# Fitting a minibinder to a Chloroflexota MPN domain

The binder covers a surface of a Chloroflexota MPN domain-containing protein formed by two helices and neighboring loops. One helix offers proline and aliphatic side chains alongside charged ones, the other is mostly polar, and the loops add a valine and a tryptophan.

Target sequence: MDATGNEPLKLPKQLLAEMITHALDKDPEECCGLLVGRGDSATRLRRIRNVHESLSNRFSMDPLDVIEAERDADGRGEEFVAIYHSHTYSQGYPSDTDVRNATENGWTDPFYVLISLVEKTRPVVRAYRISGDGEVAERFIRVLGVGGYTSGTTPPGLVE

Starting minibinder, 64 residues: MRLEDVYEKIKDLKENGDLSKKQKKFIQFLINFYRDIKEGKPLSEEEKKFYADILENALKEALK

Backbone model:
């Protein structure tokens, strides 16, 4: 199936809240993790250990955690819907390393979700796709759940 | 085991191992991980031990 659609990342509000909580729990360190589900719809979240303990502006997912997550998802008929990580000192945009890893690891189907904590009381969450050619394109996040839908990359009221 | 020795083992498995399609995917992921941790400043001996342990544990899981 062609993954070129402009469909939004469908994200239950509880998982959005959990991603933000994870980022705040780890601040000033960058956090990372996975959204698991089917297609563009996330149904589960797995926090992944970031093994880049010294700060720098990079994250490295613990590869044991990732392999275990892949096997677990596969066993449930699920897939990675998104890879997320936080930026503690910058805006949320995929790095050159993120782009290279996406293309070399074959992770061009999932969304890349960045949580920016430049303003810690106002986390900003953005989603992207990274194509096989390394092109980065922003995508909307459709937040699902009680309290209605919101459109855009930063749901109002949920990040506060 | 030294970090470089773990990496050479992973590379050998990629080239010569009898790996399933899924195992090949995981092995390539570990190769990319090693490259990423080696980019940047040189690693201390403590960091090398830390990453060697991480890669060994991940390799065991990859080969299951």
């Amino acid at each position: 199936m062609d993954a070129t659609g402009n469909e939004p990342l469908k994200l239950p509000k509880q998982l959005l809240a959990e991603m933000i909580t994870h980022a705040l729990d780890k601040d000033p360190e960058e956090c990372c993790g996975l959204l698991v589900g089917r297609g563009d719809s996330a149904t589960r979240l797995r926090r992944i250990r970031n093994v880049h303990e010294s700060l720098s502006n990079r994250f490295s997912m613990d590869p044991l955690d990732v392999i275990e997550a892949e096997r677990d998802a596969d066993g449930r008929g699920e897939e990675f819907v998104a890879i997320y990580h936080s930026h503690t000192y910058s805006q949320g945009y995929p790095s050159d390393t993120d782009v290279r890893n996406a293309t070399e690891n074959g992770w061009t189907d999932p969304f890349y979700v960045l949580i920016s904590l430049v303003e810690k009381t106002r986390p900003v969450v953005r989603a992207y796709r990274i194509s096989g050619d390394g092109e980065v394109a922003e995508r909307f996040i459709r937040v699902l759940g009680v309290g209605g839908y919101t459109s855009g990359t930063t749901p109002p009221g949920l990040v506060e | 085991m030294r970090l470089e020795d773990v990496y050479e083992k992973i590379k050998d498995l990629k080239e010569n191992g009898d790996l399933s399609k899924k195992q090949k995917k995981f092995i390539q992921f570990l190769i990319n991980f090693y490259r990423d941790i080696k980019e940047g400043k040189p690693l201390s001996e403590e960091e090398k031990k830390f990453y060697a342990d991480i890669l060994e544990n991940a390799l065991k899981e990859a080969l299951k």

All structures and binding verdicts here come from computation, not experiment. Each step makes replacements in the baseline, the best design so far. Target residues are labeled as such; all others belong to the binder, which docks through its second and third helices.

## Helices 2 and 3 around target Pro63

Step 1 is F26Y/F29L/N32L, all in helix 2. Phe26 lies against target Ile67, Glu70 and Arg71, Phe29 covers target Pro63, Val66 and Trp107, and Asn32 hydrogen-bonds to target Asn105. The combination is predicted to be advantageous and becomes the baseline. Tyr26 adds a hydrogen bond to target Glu70, Leu29 keeps its predecessor's partners, and Leu32 rests against target Glu104 and Asn105. Lys22 also takes over from Lys25 in pairing with target Glu70. The new hydroxyl plausibly suits this acidic edge, but no single replacement can be credited.

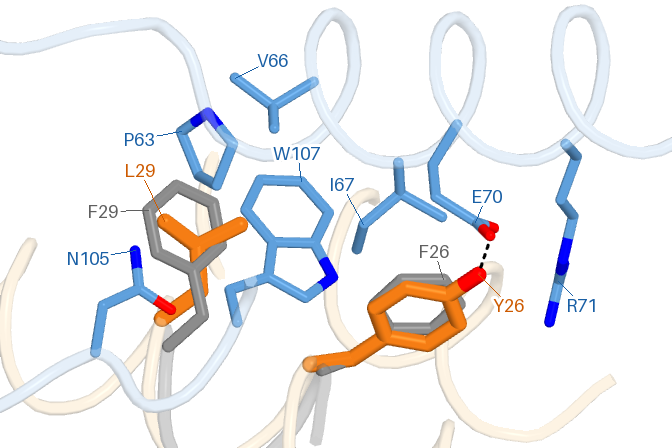
F29L and F26Y, with old side chains gray and new ones orange, among target residues in blue, including Pro63, Glu70 and Trp107. The close-ups each come from a single predicted structure, whose polar contacts are dashed; the description keeps to bonds found in a majority of the models.

Step 2, L29Y, replaces the leucine touching target Pro63, Val66 and Trp107. Predicted affinity is lower. Tyrosine keeps the latter two but loses the proline, suggesting that a larger, polar-tipped ring fits this patch less well.

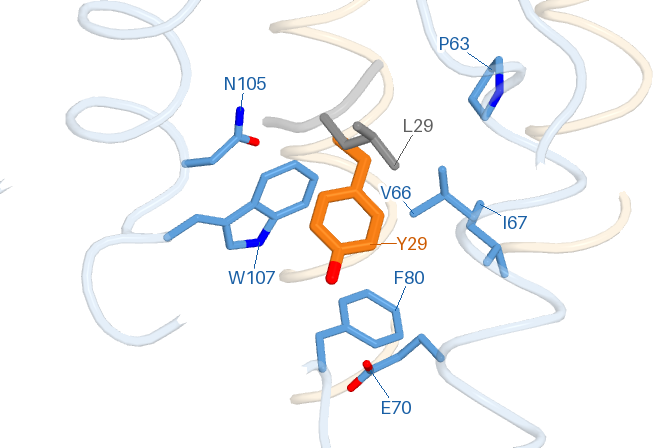
L29Y beside target Pro63, Val66 and Trp107.

Step 3 is K25M/L29Y/F50R. Leu29 sits as before, Lys25 grazes target Asn105 and Trp107, and Phe50 in helix 3 only brushes target Val51. The set is predicted to be tolerated, with no gain, and is not kept. Met25 contacts target Glu70 and Trp107, Tyr29 retains target Pro63, and Arg50 hydrogen-bonds to the backbone of target Val51. These contacts may offset the tyrosine's cost.

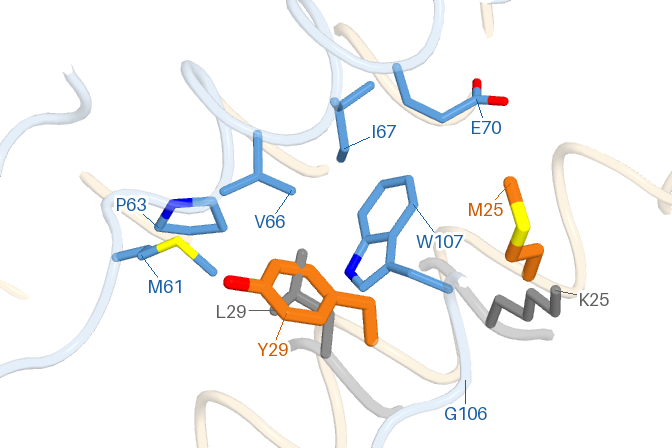
L29Y and K25M near target Pro63, Glu70 and Trp107.

Step 4, F33V, shortens a helix 2 side chain spanning target Val51, Ser60 and Pro63. It is predicted to destabilize the complex severely. Valine reaches only the proline, so the ring's reach from helix to loop probably matters.

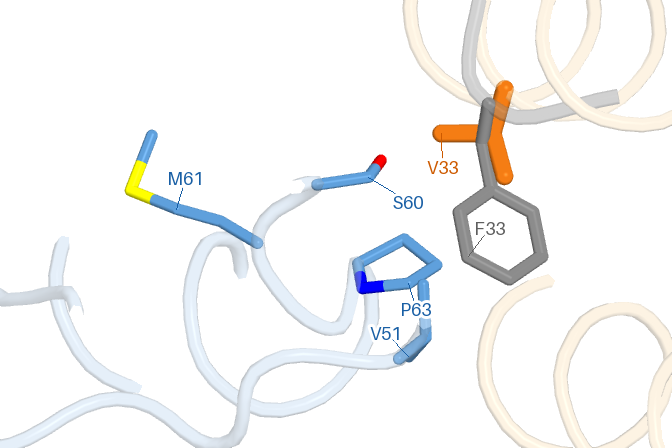
F33V with target Val51, Ser60 and Pro63.

Step 5 makes A58W where helix 3 meets target Pro63 and Leu64. This variant is predicted to bind far more weakly. Tryptophan adds target Val51, but Phe33 loses target Pro63, Leu29 loses target Trp107, and Tyr51 loses its hydrogen bond to the target backbone. The bulk seems to push other anchors out of place.

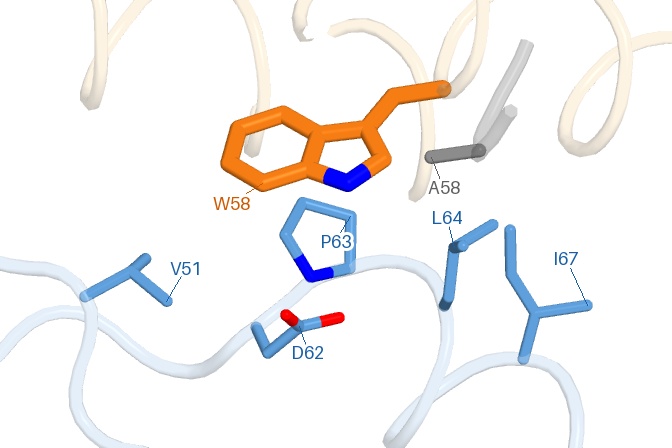
A58W beside target Val51, Pro63 and Leu64.

## The polar rim and adjoining core

Step 6, D36N, removes the charge from a helix 2 residue with a backbone hydrogen bond to target Arg58 and a hydrogen bond to target Asn101. Predicted affinity is essentially unchanged, and the baseline stays. Asn36 only skims those partners, which suggests that the bonds contribute little net stability, perhaps because water competes for them.

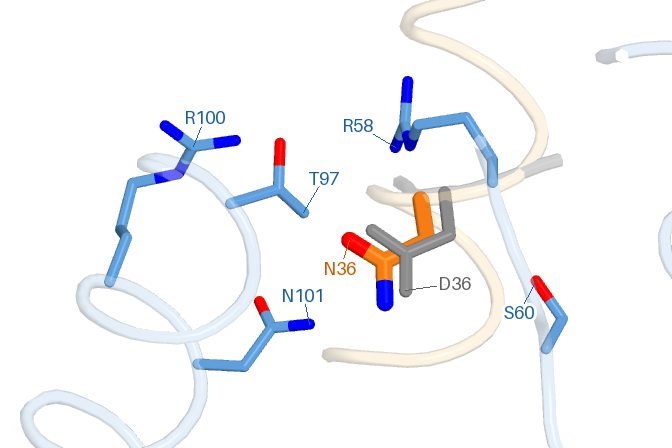
D36N near target Arg58, Arg100 and Asn101.

Step 7 combines E39S/K41R/N57K. Glu39 forms salt bridges with target Arg58 and Arg100, while loop residue Lys41 and helix 3 residue Asn57 scarcely reach target Leu55 and Leu64, respectively. The set is predicted to be severely damaging. No reliable docking emerges, so new contacts cannot be read. Removing an acid and adding positive charge may be unfavorable near the target's arginines.

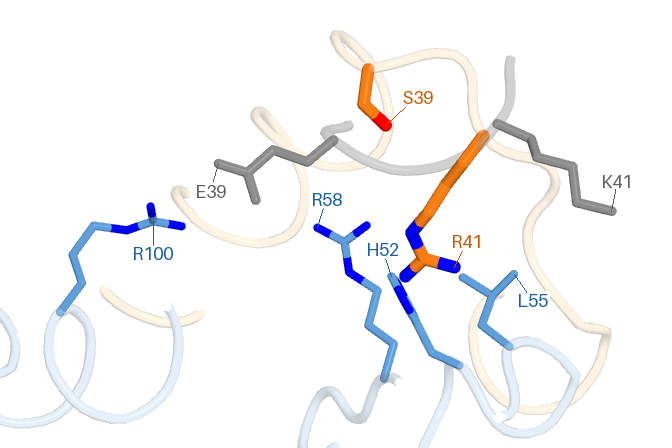
E39S and K41R, laid onto the baseline pose, near target Leu55, Arg58 and Arg100.

Step 8 is Q28T, at a helix 2 position in glancing contact with target Glu104 and Asn105. It is level by the score and is not adopted. Threonine finds no lasting partner, and Arg35 loses its salt bridge to target Glu104, possibly balanced by added packing from Tyr26 and Leu29.

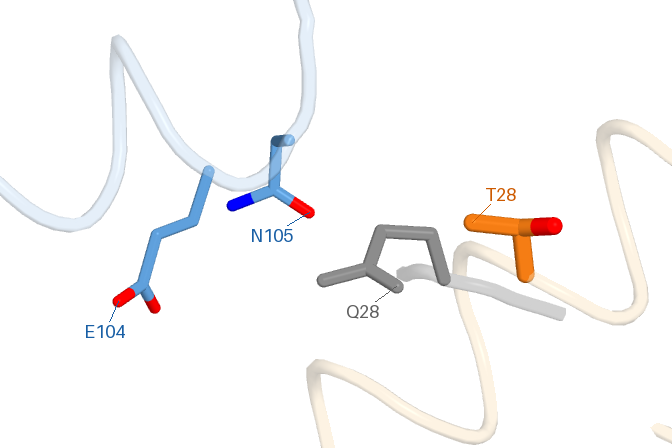
Q28T beside target Glu104 and Asn105.

Step 9, F33V/D36N/E39S, changes the ring over target Val51, Ser60 and Pro63, along with the acids engaging target Arg58, Arg100 and Asn101. Predicted affinity is much lower. The binder shifts: Val33 meets target Pro63, Val66 and Ile67, Asn36 makes only faint contact, and Ser39 forms a backbone hydrogen bond with target His52. Lys22 and Tyr26 lose their polar links to target Glu70. Given step 4, the missing ring is a likely contributor.

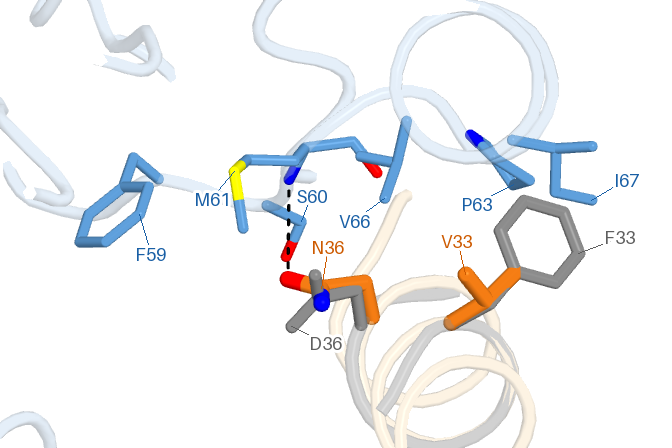
D36N and F33V near target Ser60, Pro63 and Val66, with the old binder laid onto the new pose.

Step 10 is K22R/L32M/A58R. Lys22 pairs with target Glu70 and Asp74, Leu32 touches target Glu104 and Asn105, and Ala58 sits against target Pro63 and Leu64. The result is far inferior by the score, and the binder cannot be placed with confidence. A long, charged arginine in alanine's snug, nonpolar site is a reasonable suspect, though it is not tested alone.

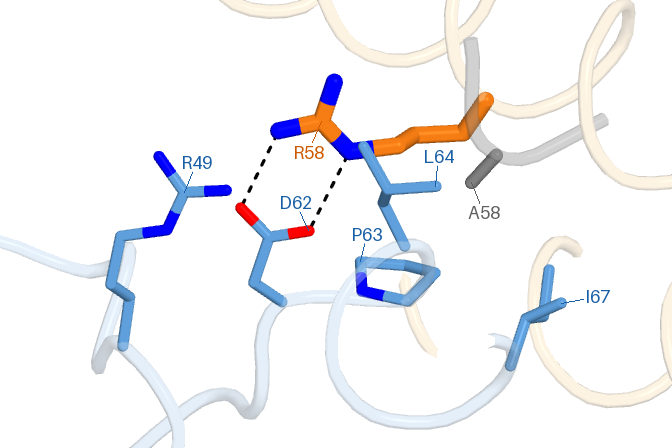
A58R near target Asp62, Pro63 and Leu64.

## Along the middle of helix 2

Step 11, L30I, moves the branch point of a side chain touching target Pro63. It is predicted to destabilize the complex. Ile30 contacts target Ile67 instead, and Tyr51 loses its packing against target Val51. Shape apparently matters here as well as hydrophobicity.

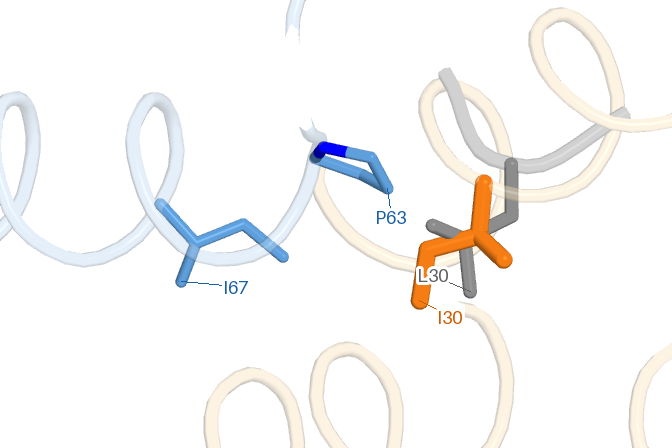
L30I with target Pro63 and Ile67.

Step 12, L32S, replaces the leucine lying against target Glu104 and Asn105. The variant is predicted to bind more tightly and becomes the baseline. Ser32 hydrogen-bonds to target Glu104, Asp36 regains a salt bridge to target Arg100, and Tyr26 and Phe50 recover packing lost in step 1, although Glu39 releases target Arg58. A small hydroxyl side chain probably suits this polar helix better than a greasy one.

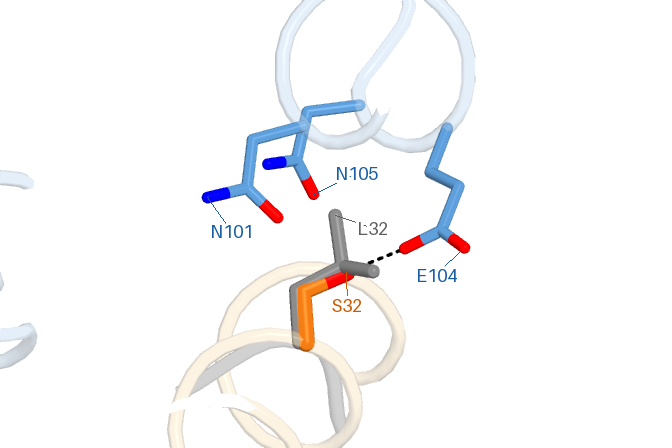
L32S beside target Asn101, Glu104 and Asn105.

Step 13 revisits D36N, now that the aspartate pairs with target Arg100 besides bonding to target Arg58 and Asn101. The replacement is predicted to be tolerated, without displacing the baseline. Asn36 hydrogen-bonds to target Arg100 and Asn101, so the charge itself appears dispensable.

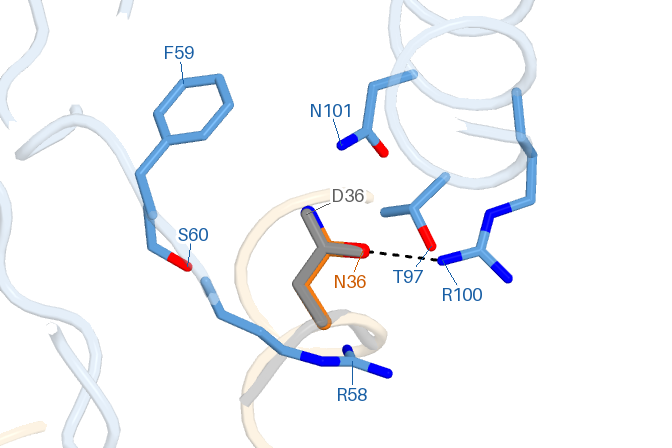
D36N with target Arg58, Arg100 and Asn101.

Step 14 tries L29Y on the Ser32 baseline, where leucine still covers target Pro63, Val66 and Trp107. It is predicted to be damaging. Tyrosine retains these partners and hydrogen-bonds to the backbone of target Met61, but Asp36 loses its backbone bond with target Arg58. Accommodating the ring may cost more than the new bond returns.

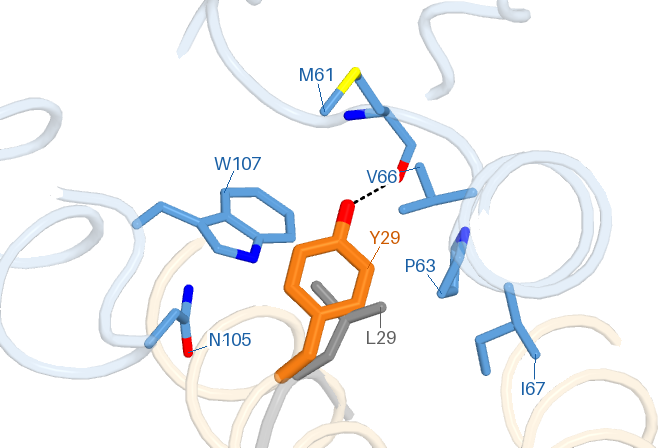
L29Y near target Met61, Pro63 and Trp107.

## Helix 3 and the loop around target Val51

Step 15 is L29Y/F50R/Y51Q. Leu29 occupies its usual patch, while Phe50 and Tyr51 press against target Val51, with Tyr51 also bonding to its backbone. The variant is predicted to bind more weakly. Tyr29 again bonds to target Met61, and Arg50 and Gln51 both hydrogen-bond to the backbone of target Val51, but the aromatic packing there is gone. Since L29Y alone is also unfavorable, the cost of the other replacements is unclear.

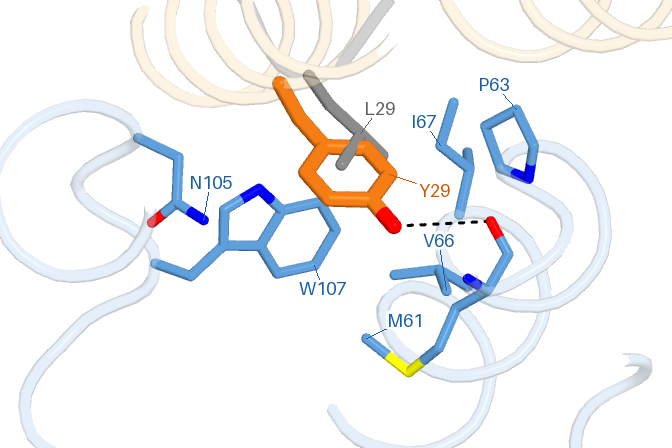
L29Y among target Met61, Val66 and Trp107.

Step 16 makes S32T/I54H/E61W. Ser32 bonds to target Glu104, Ile54 touches target Val51 and Pro63, and Glu61 lies along target Leu64, Ile67 and Glu68 while pairing with target Arg71. Predicted affinity is sharply lower. Thr32 keeps serine's bond and adds one to target Asn105, His54 turns to target Asp62 and Leu64, and Trp61 gives up the salt bridge and target Ile67. The losses on helix 3 plausibly outweigh the new hydrogen bonds.

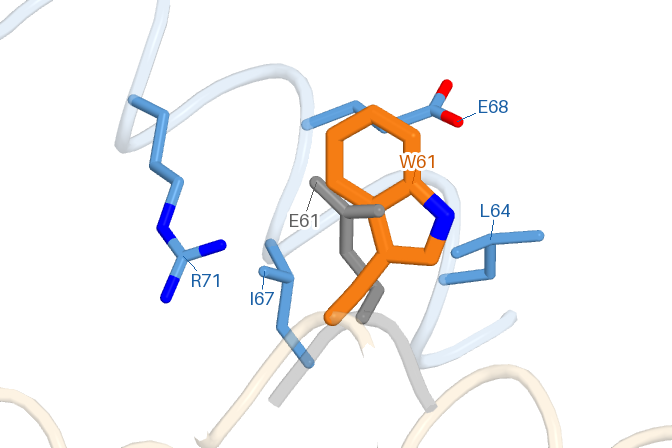
E61W beside target Leu64, Glu68 and Arg71.

Step 17 is F33P/D36E/A58V. Phe33 and Ala58 flank target Pro63, and Asp36 engages target Arg58, Arg100 and Asn101. The set is predicted to destabilize the complex greatly, leaving no trustworthy bound arrangement. Proline removes the ring and tends to disrupt helices, while valine may crowd position 58, but these effects cannot be separated.

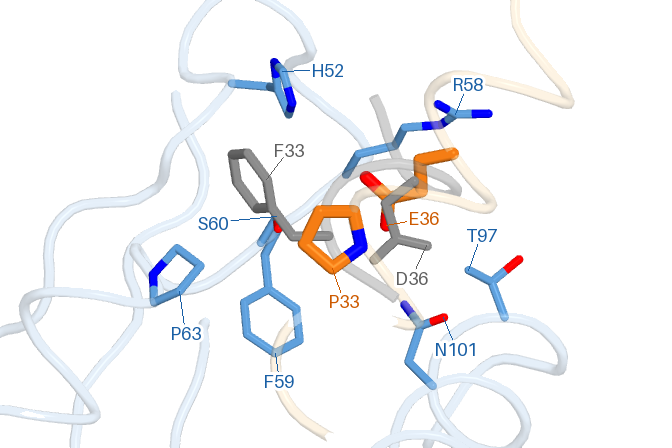
D36E and F33P near target Arg58, Ser60 and Pro63.

Step 18, I37V, trims a helix 2 residue that just reaches target His52 and Ser60. Predicted affinity is about the same, so isoleucine stays. Valine settles against target His52, a peripheral contact that seems to matter little.

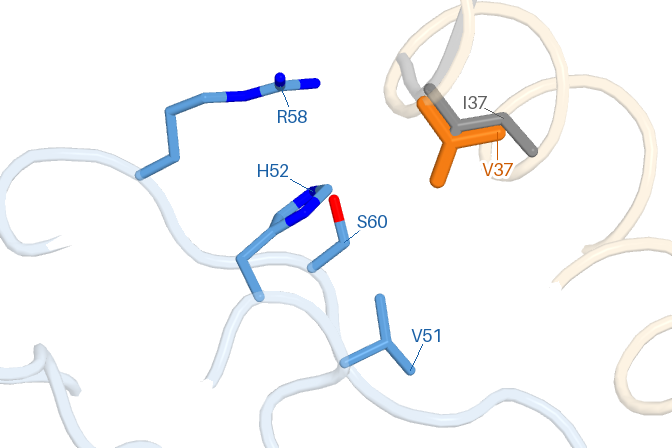
I37V with target His52 and Ser60.

## The interface as a whole

The best design comes from step 12. It carries F26Y/F29L/N32S and is predicted to bind more tightly than the start, with a confidently modelled interface.

Final sequence: MRLEDVYEKIKDLKENGDLSKKQKKYIQLLISFYRDIKEGKPLSEEEKKFYADILENALKEALK

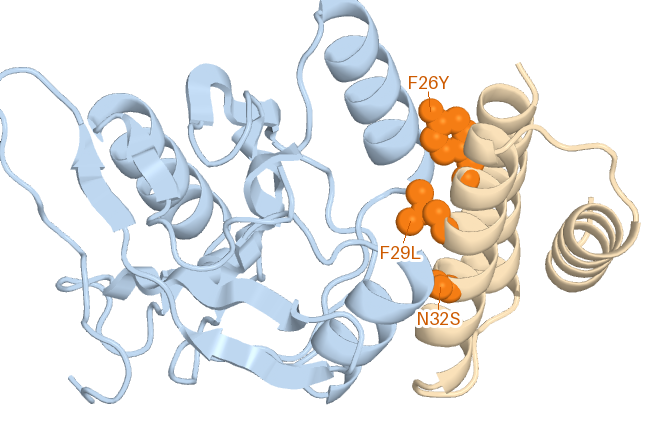
The final complex, with the target pale blue, the binder pale orange and side chains that differ from the start as orange spheres.

The predictions favor a closely fitted nonpolar core around target Pro63: an aromatic ring at binder position 33, leucines at 29 and 30, and a small alanine at 58. Ile54, Phe50 and Tyr51 extend it over target Val51, though they are only changed in combinations.

At the rim, the favored design matches polar partners: Ser32 with target Glu104, Lys22 and Tyr26 with target Glu70, Glu39 with target Arg100, and Glu61 with target Arg71. Of these, only serine's benefit is isolated. Positions 28, 36 and 37 accept modest changes.

The predictions argue against shrinking Phe33, adding bulk at 58, or using isoleucine at 30 or tyrosine alone at 29. More tentatively, they discourage removing the acids at 39 and 61.